Substitutions in a nanobody designed against shikimate kinase

The target is shikimate kinase from Actinoplanes: MAPVAVVLGVMGAGKTTIGAAVAEALGVPFADTDAIIEERAGKPIPEIFVDDGEAAFRALEREVVASSLRDFGGVLALGGGAILDDGTRKLLADHTVIYLSVELTDAIKRVGLGAGRPLLAINPRATLKYLLEQRRPLYLEVATHTITTDGREPEEIATEVVALLQSA

The starting nanobody, numbered sequentially along its chain: QVQLQESGGGLVQPGGSLRLSCTASESNIRILAMGWYRQISGKERELVARIKIADGIIDYSDSVKGRFTITRDNTKNTVYLQMNSLKRGDTAVYYCNAVILRSEYLVNIWGQGTQVTVSS

Folding the sequences together gives this model.
């Protein structure tokens, strides 16, 4: 069972809220690879970086993404940095990939509304600007559909995504 | 892995001065903030001074304002804490902290701690 849709974007783009709404409307499960990584490691991702290093995190991420793309039959959200791996980008070519696009201003607002977001404590504008500039070309490379989210409610966006998936 | 190398602690009389330094070991890392925290015996770790790298904003705790100065070496991942007019209440283990960006995650890196003792 392969995912019915893969959802990508930077933090603040609405992957979890919109992805879960799309999954609900389609009657399929929702999963987030970052959550699966944390479950497998038994600890939060920042602790993986401290204890085991970036290379170990990336190896686990590649494995979780590959197995999910093979075996998860729902809506799958990927961590924002998953597309940094070339092998992951090649696997995504065989899937329906929804890039949730967001401009910096809206990303900042949305991250600020999330509970427990570390970006609220440290330079959120500069951090999001850096992430978006580095990653947007890679998101565009793999996207089947690019959906602009700025100024829109999650339910409206989810309805558009469902329509796209059902018209294919 | 990123490591923080700290130096500069020791024993000093009230009114004296010490300078702490801290260097992040890895090049080409994106550091968002660096600073110093301290743990006074029997208390929780508390902020002393912090520089946010992107905007240069410095935060000092009220107990050290005017006496401590944090500076950054623009050519290295190094911060310094100049501690002047030291008081017995400044006795603590001082920990360097760096907040770094790994992928999209903020990671707190801590030094091993440096003892500063102010005694008459």
């Amino acid at each position: 069972m392969a995912p019915v849709a893969v959802v990508l974007g930077v933090m603040g783009a609405g992957k979890t809220t919109i992805g879960a709404a799309v999954a609900e409307a389609l009657g399929v499960p929702f999963a987030d690879t970052d959550a699966i990584i944390e479950e497998r490691a038994g600890k939060p991702i920042p602790e993986i970086f401290v204890d085991d290093g970036e290379a170990a995190f990336r190896a686990l991420e590649r494995e979780v993404v590959a197995s999910s793309l093979r075996d998860f039959g729902g809506v799958l959200a990927l961590g924002g940095g998953a597309i940094l791996d070339d092998g992951t980008r090649k696997l995504l070519a065989d899937h329906t990939v929804i890039y949730l696009s967001v401009e910096l201003t809206d990303a900042i607002k949305r991250v600020g509304l999330g509970a427990g977001r570390p970006l609220l404590a440290i330079n959120p504008r500069a951090t999001l600007k850096y992430l978006l500039e580095q990653r947007r070309p890679l998101y565009l490379e793999v996207a089947t559909h690019t959906i602009t989210t700025d100024g829109r409610e999650p339910e409206e966006i989810a309805t558009e995504v469902v329509a796209l998936l059902q018209s294919a | 892995q990123v490591q923080l190398q700290e130096s500069g602690g020791g024993l000093v009389q009230p009114g004296g001065s010490l300078r702490l330094s801290c260097t992040a070991s890895e090049s080409n890392i994106r550091i968002l903030a660096m600073g110093w925290y301290r743990q006074i015996s029997g208390k929780e770790r508390e902020l002393v001074a912090r520089i946010k790298i992107a905007d240069g904003i410095i935060d000092y705790s009220d107990s050290v304002k005017g006496r401590f100065t944090i500076t950054r070496d623009n050519t290295k991942n190094t911060v310094y804490l100049q501690m002047n007019s030291l008081k017995r209440g400044d006795t603590a283990v001082y920990y360097c902290n760096a907040v770094i960006l790994r992928s999209e995650y903020l990671v707190n890196i801590w030094g091993q701690g440096t003892q500063v003792t102010v005694s008459s």

Every structure here is a computed model, and every binding outcome is a prediction from those models rather than a measurement.

The first variant modeled is R30P with S103R, and it appears to impair binding. In the starting binder, CDR1 Arg30 rests against target Tyr130, and CDR3 Ser103 hydrogen-bonds to target Arg58 and Arg135. A new arginine might be repelled there, but the variant has no reliable placement to show this. The starting sequence remains the working design.

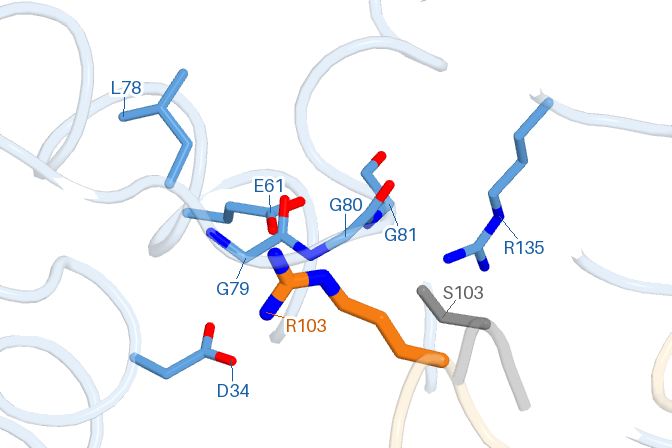
S103R overlaid on the earlier pose near target Asp34, Glu61 and Arg135, with the old side chain gray, the new one orange and target residues blue. Throughout, dashed lines are the polar contacts of just the one model drawn; the discussion ignores those that don't recur across predictions.

With K52R and R102H, binding is expected to decrease relative to the working design. CDR2 Lys52 only grazes target Ala121 and Asn123, while CDR3 Arg102 lies against target Phe49 and forms a salt bridge with Glu54. A mostly neutral histidine would probably lose that bridge, though the modeled complex is too uncertain to tell. Neither substitution is kept.

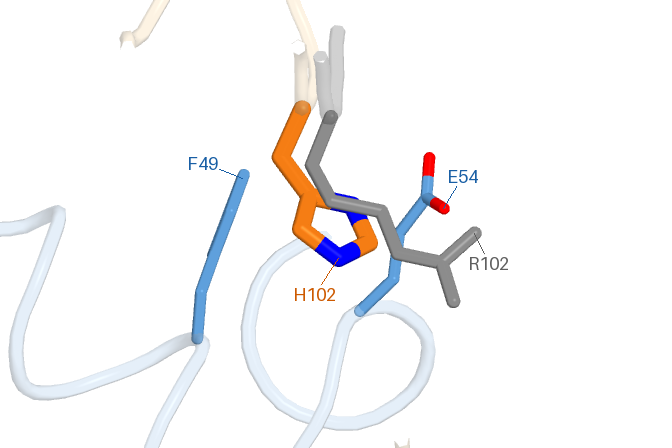
R102H beside target Phe49 and Glu54.

For R30P, S103R and L106E together, the predicted verdict is beneficial. Binder Pro30 retains the contact with target Tyr130. Binder Arg103 trades the serine's side-chain hydrogen bonds for a salt bridge with target Glu61 and packing against Phe49, Phe57, Gly81 and Leu84, despite the nearby charge of Arg58. At binder position 106, leucine touched target Pro118, Leu119 and Ile122; glutamate lies along Leu120 to Ile122 and hydrogen-bonds to the backbone of Ala121 and Ile122.

Only L106E separates this variant from the first, so it makes the difference in this background, plausibly because its carboxylate anchors CDR3 to exposed amides in the target loop. All three substitutions enter the working design.

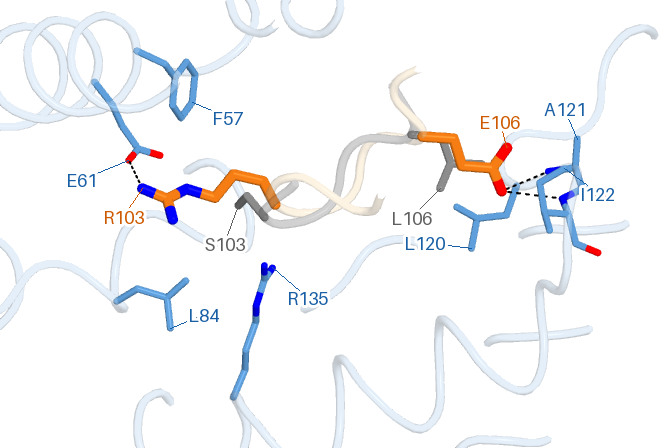
S103R and L106E with target Phe57, Glu61, Ala121 and Ile122.

Modeled next is A33M with Y105L and E106M, which appears to impair binding severely. In the working design, Ala33 touches target Ile122, and binder Tyr105 hydrogen-bonds to target Asp34 while contacting Ile45 and Pro46. Leucine and methionine cannot reproduce the side-chain hydrogen bonds of binder Tyr105 and Glu106, which may explain why no dependable complex emerges. The variant is dropped.

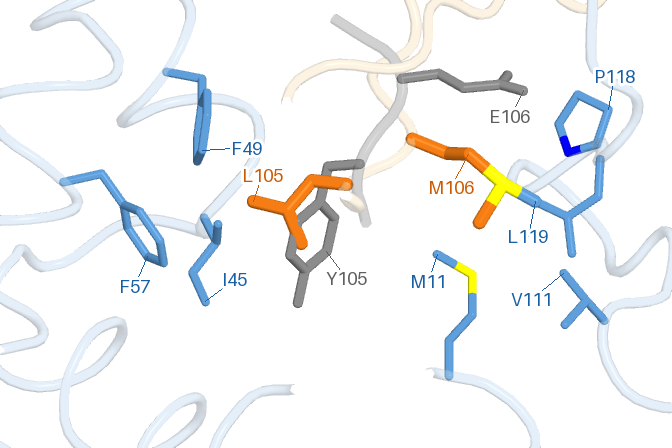
E106M and Y105L near target Ile45, Phe49, Pro118 and Leu119.

Once R103K, E106Q and V107S are introduced, binding is expected to fall far below that of the working design. Lysine keeps the charge facing target Glu61, but glutamine removes the charge beside the target loop, and serine replaces a valine that covered target Pro46 and Phe49. The binder's position is unresolved and the effects cannot be separated. None is carried forward.

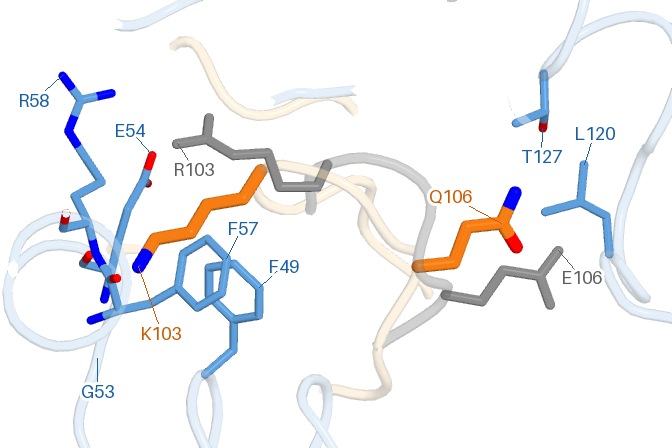
R103K and E106Q overlaid on the earlier pose, with target Glu54, Phe57, Arg58 and Leu120.

For L32N, K52P and A54D, the computed verdict is strongly detrimental. In the working design, Leu32 and Lys52 both contact target Ile122, the lysine also bonding to its backbone, while binder Ala54 skims target Asn123 and Ala126. Lost hydrophobic contact or a proline-distorted CDR2 could be responsible, although no trustworthy pose is available to check. The working design stands.

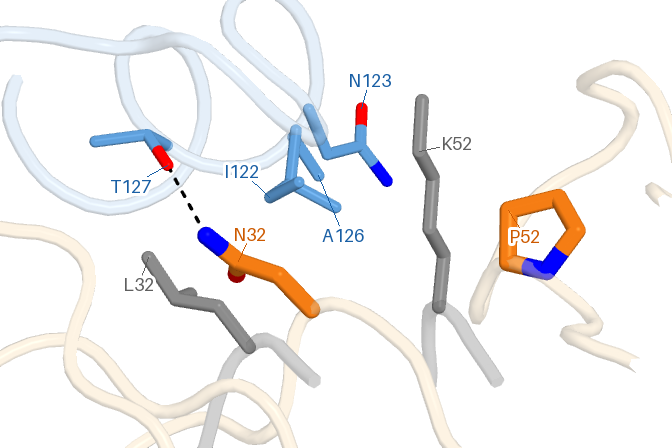
L32N and K52P near target Ile122, Asn123, Ala126 and Thr127.

The model of I29T with E104L and V107S points to greatly impaired binding. Binder Ile29 has only marginal contact with target Glu54, but binder Glu104 forms a salt bridge with target Arg135 and hydrogen-bonds to the backbone of Gly80 and Gly81. Leucine can do neither. The hydrophobic Val107 is again removed from the binder and the complex is ill-defined, so the cause stays open. The variant is set aside.

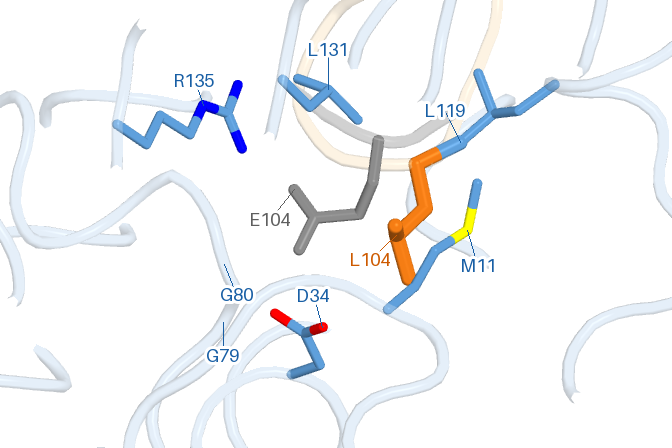
E104L among target Met11, Asp34, Gly80 and Arg135.

With A33V, R50Y and D55Y, binding is expected to drop sharply. Binder Ala33 contacts target Ile122, which binder Arg50 only brushes, and binder Asp55 hydrogen-bonds to target Asn123. Bulkier replacements may crowd this target loop, but there is no convincing docked arrangement to confirm it. The working design is unchanged.

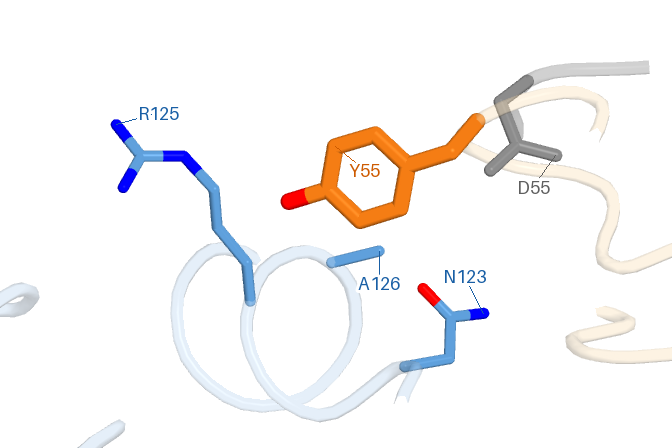
D55Y beside target Asn123, Arg125 and Ala126.

The predicted verdict on K52F with R103K is strongly detrimental. Phenylalanine cannot supply the hydrogen bond from binder Lys52 to the backbone of target Ile122, and lysine may fit between target Phe57 and Glu61 differently from arginine. The new contacts are too uncertain to assign the loss to either substitution, and both are discarded.

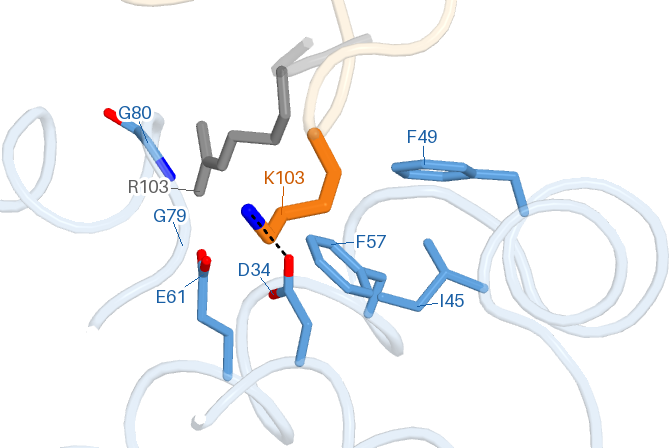
R103K with target Asp34, Phe49, Phe57 and Glu61.

Modeling K52Q with Y105W suggests much weaker binding. The binder's lysine beside target Ile122 is again replaced, and tryptophan puts a larger ring against target Ile45 and Pro46 without the hydroxyl that bonded to Asp34. Either change could matter, as the variant finds no well-supported pose. It is not retained.

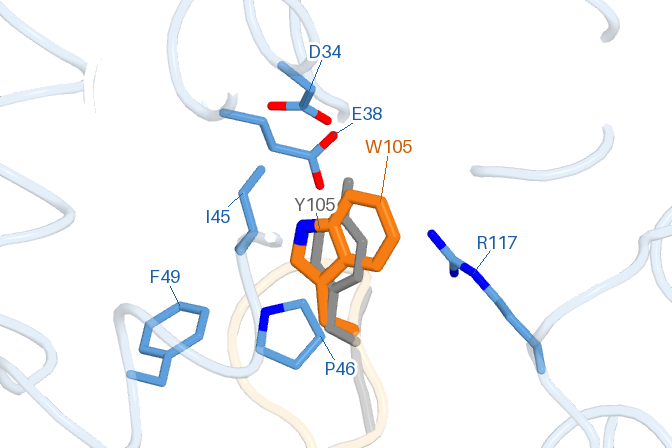
Y105W near target Asp34, Ile45, Pro46 and Phe49.

Once A54L and R102F are made, binding is expected to increase. Binder Leu54 packs against target Ala126, which alanine scarcely reached. Binder Phe102 gives up the salt bridge with target Glu54 but keeps contact with it and Phe49, adding Ile45 and Phe57. This largely hydrophobic patch seems to suit an aromatic ring better than a charge. Binder Ile29 and Ile100 also close onto target Phe49, and binder Glu104 shifts its hydrogen bonding from the backbone of target Gly80 and Gly81 to that of Met11. Both substitutions join the working design.

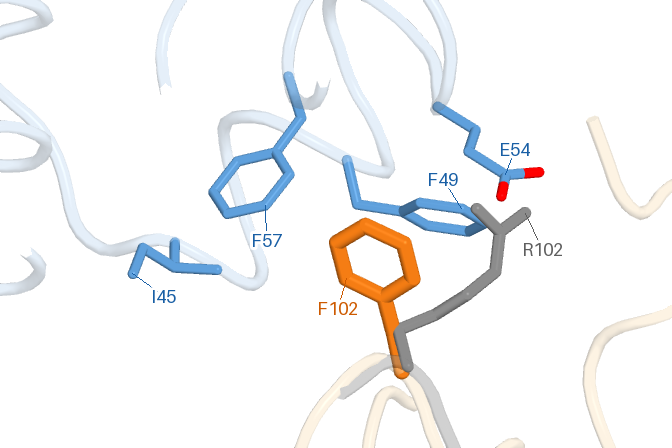
R102F among target Ile45, Phe49, Glu54 and Phe57.

For R103S with E106D, the computed verdict is roughly neutral. Binder Ser103 loses the arginine's packing and its salt bridge with target Glu61, but its backbone still bonds to target Arg135. Binder Asp106 preserves the hydrogen bonds to target Ala121 and Ile122 and adds a main-chain bond with Leu119, suggesting that a shorter carboxylate also serves. Elsewhere, binder Ala33 and Lys52 leave target Ile122, while binder Leu32 and Leu54 reach target Thr127 and Tyr130. The working design keeps Arg103 and Glu106.

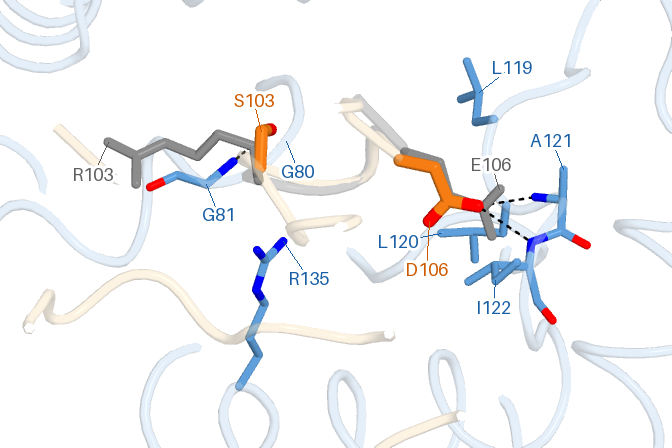
R103S and E106D with target Leu119, Ala121, Ile122 and Arg135.

What is modeled next is F102R with R103S, and it appears to impair binding greatly. Binder Arg102 regains the salt bridge with target Glu54 but loses Ile45 and Phe57, and binder Ile29 and Ile100 come away from target Phe49. Binder Ser103 again retains only its backbone bond. Since that serine was tolerated alongside E106D, losing the phenylalanine is the likelier cause, though it is not tested alone. Neither reversion is kept.

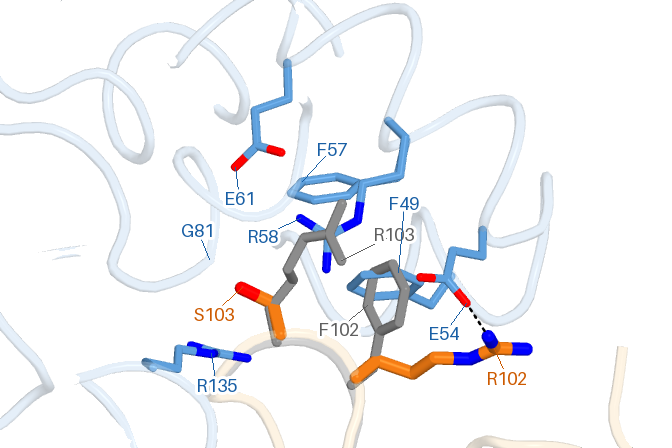
R103S and F102R with target Phe49, Glu54, Phe57 and Glu61.

With V99A and R103G, binding is expected to stay about level with the working design. Binder Ala99 still touches target Ile122, and binder Gly103 keeps the backbone hydrogen bond to target Arg135. Despite its extensive contacts, the arginine side chain thus seems dispensable in this background, so simple loss of those contacts may not explain the earlier R103K variants. The working design stays as it is.

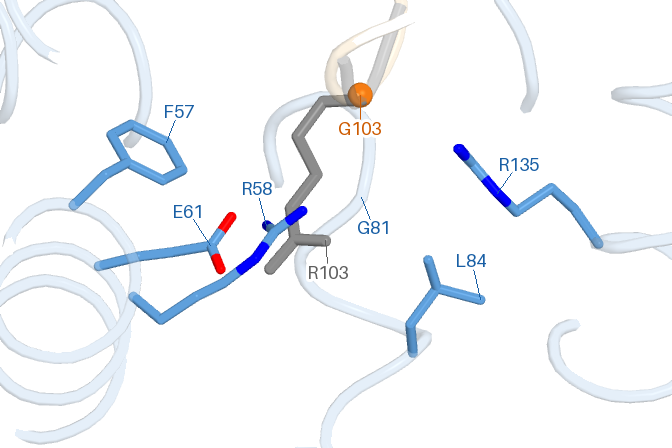
R103G near target Phe57, Arg58, Glu61 and Arg135.

For E104D with I109Y, the predicted verdict is beneficial. Binder Asp104 retains the salt bridge with target Arg135 and the packing against Met11, but loses the hydrogen bond to that methionine's backbone and the contacts with target Gly80 and Leu131. Binder Tyr109 settles against target Phe49, which isoleucine hardly met. The added aromatic contact is a plausible source of the gain, although the two substitutions are not separated. Both are carried forward.

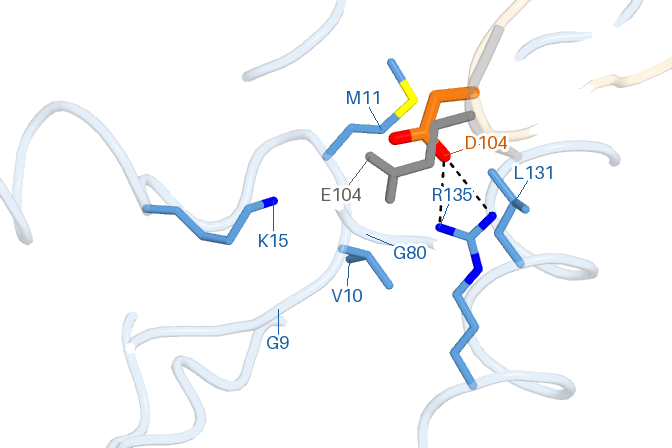
E104D with target Met11, Lys15, Gly80 and Arg135.

The best design overall carries R30P, A54L, R102F, S103R, E104D, L106E and I109Y. Its interface is modeled with confidence, and it is predicted to bind far better than the starting nanobody.

Its sequence: QVQLQESGGGLVQPGGSLRLSCTASESNIPILAMGWYRQISGKERELVARIKILDGIIDYSDSVKGRFTITRDNTKNTVYLQMNSLKRGDTAVYYCNAVILFRDYEVNYWGQGTQVTVSS

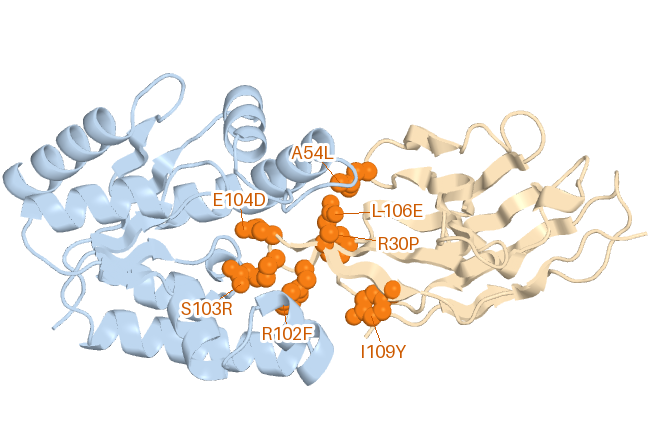
The whole final complex, with the target pale blue, the binder pale orange and side chains that differ from the start as orange spheres.

The predictions favor a binder whose CDR3 carries most of the interface. The clearest preference is for a carboxylate at position 106, glutamate or apparently aspartate, bonding to the backbone of target Ala121 and Ile122. They also favor hydrophobic cover around target Phe49, with binder Phe102 reaching target Ile45 and Phe57, supported by binder Ile29, Ile100, Val107 and Tyr109. The favored designs keep an acid at 104 facing target Arg135, a tyrosine at 105 against target Ile45 and Pro46, and CDR2 Lys52 beside the target loop; the best also sets Leu54 against target Ala126 and Tyr130. Binder position 103 seems more permissive, since arginine, serine and glycine all offer the same backbone bond to target Arg135.

The predictions disfavor variants that neutralize binder position 104 or 106, return 102 to arginine, make 107 polar, put lysine at 103, replace Tyr105 or Lys52, or add bulk at 33 and 55 beside target Ile122 and Asn123. These cautions all come from combined substitutions, so each is less certain for a single position than for the variant as a whole.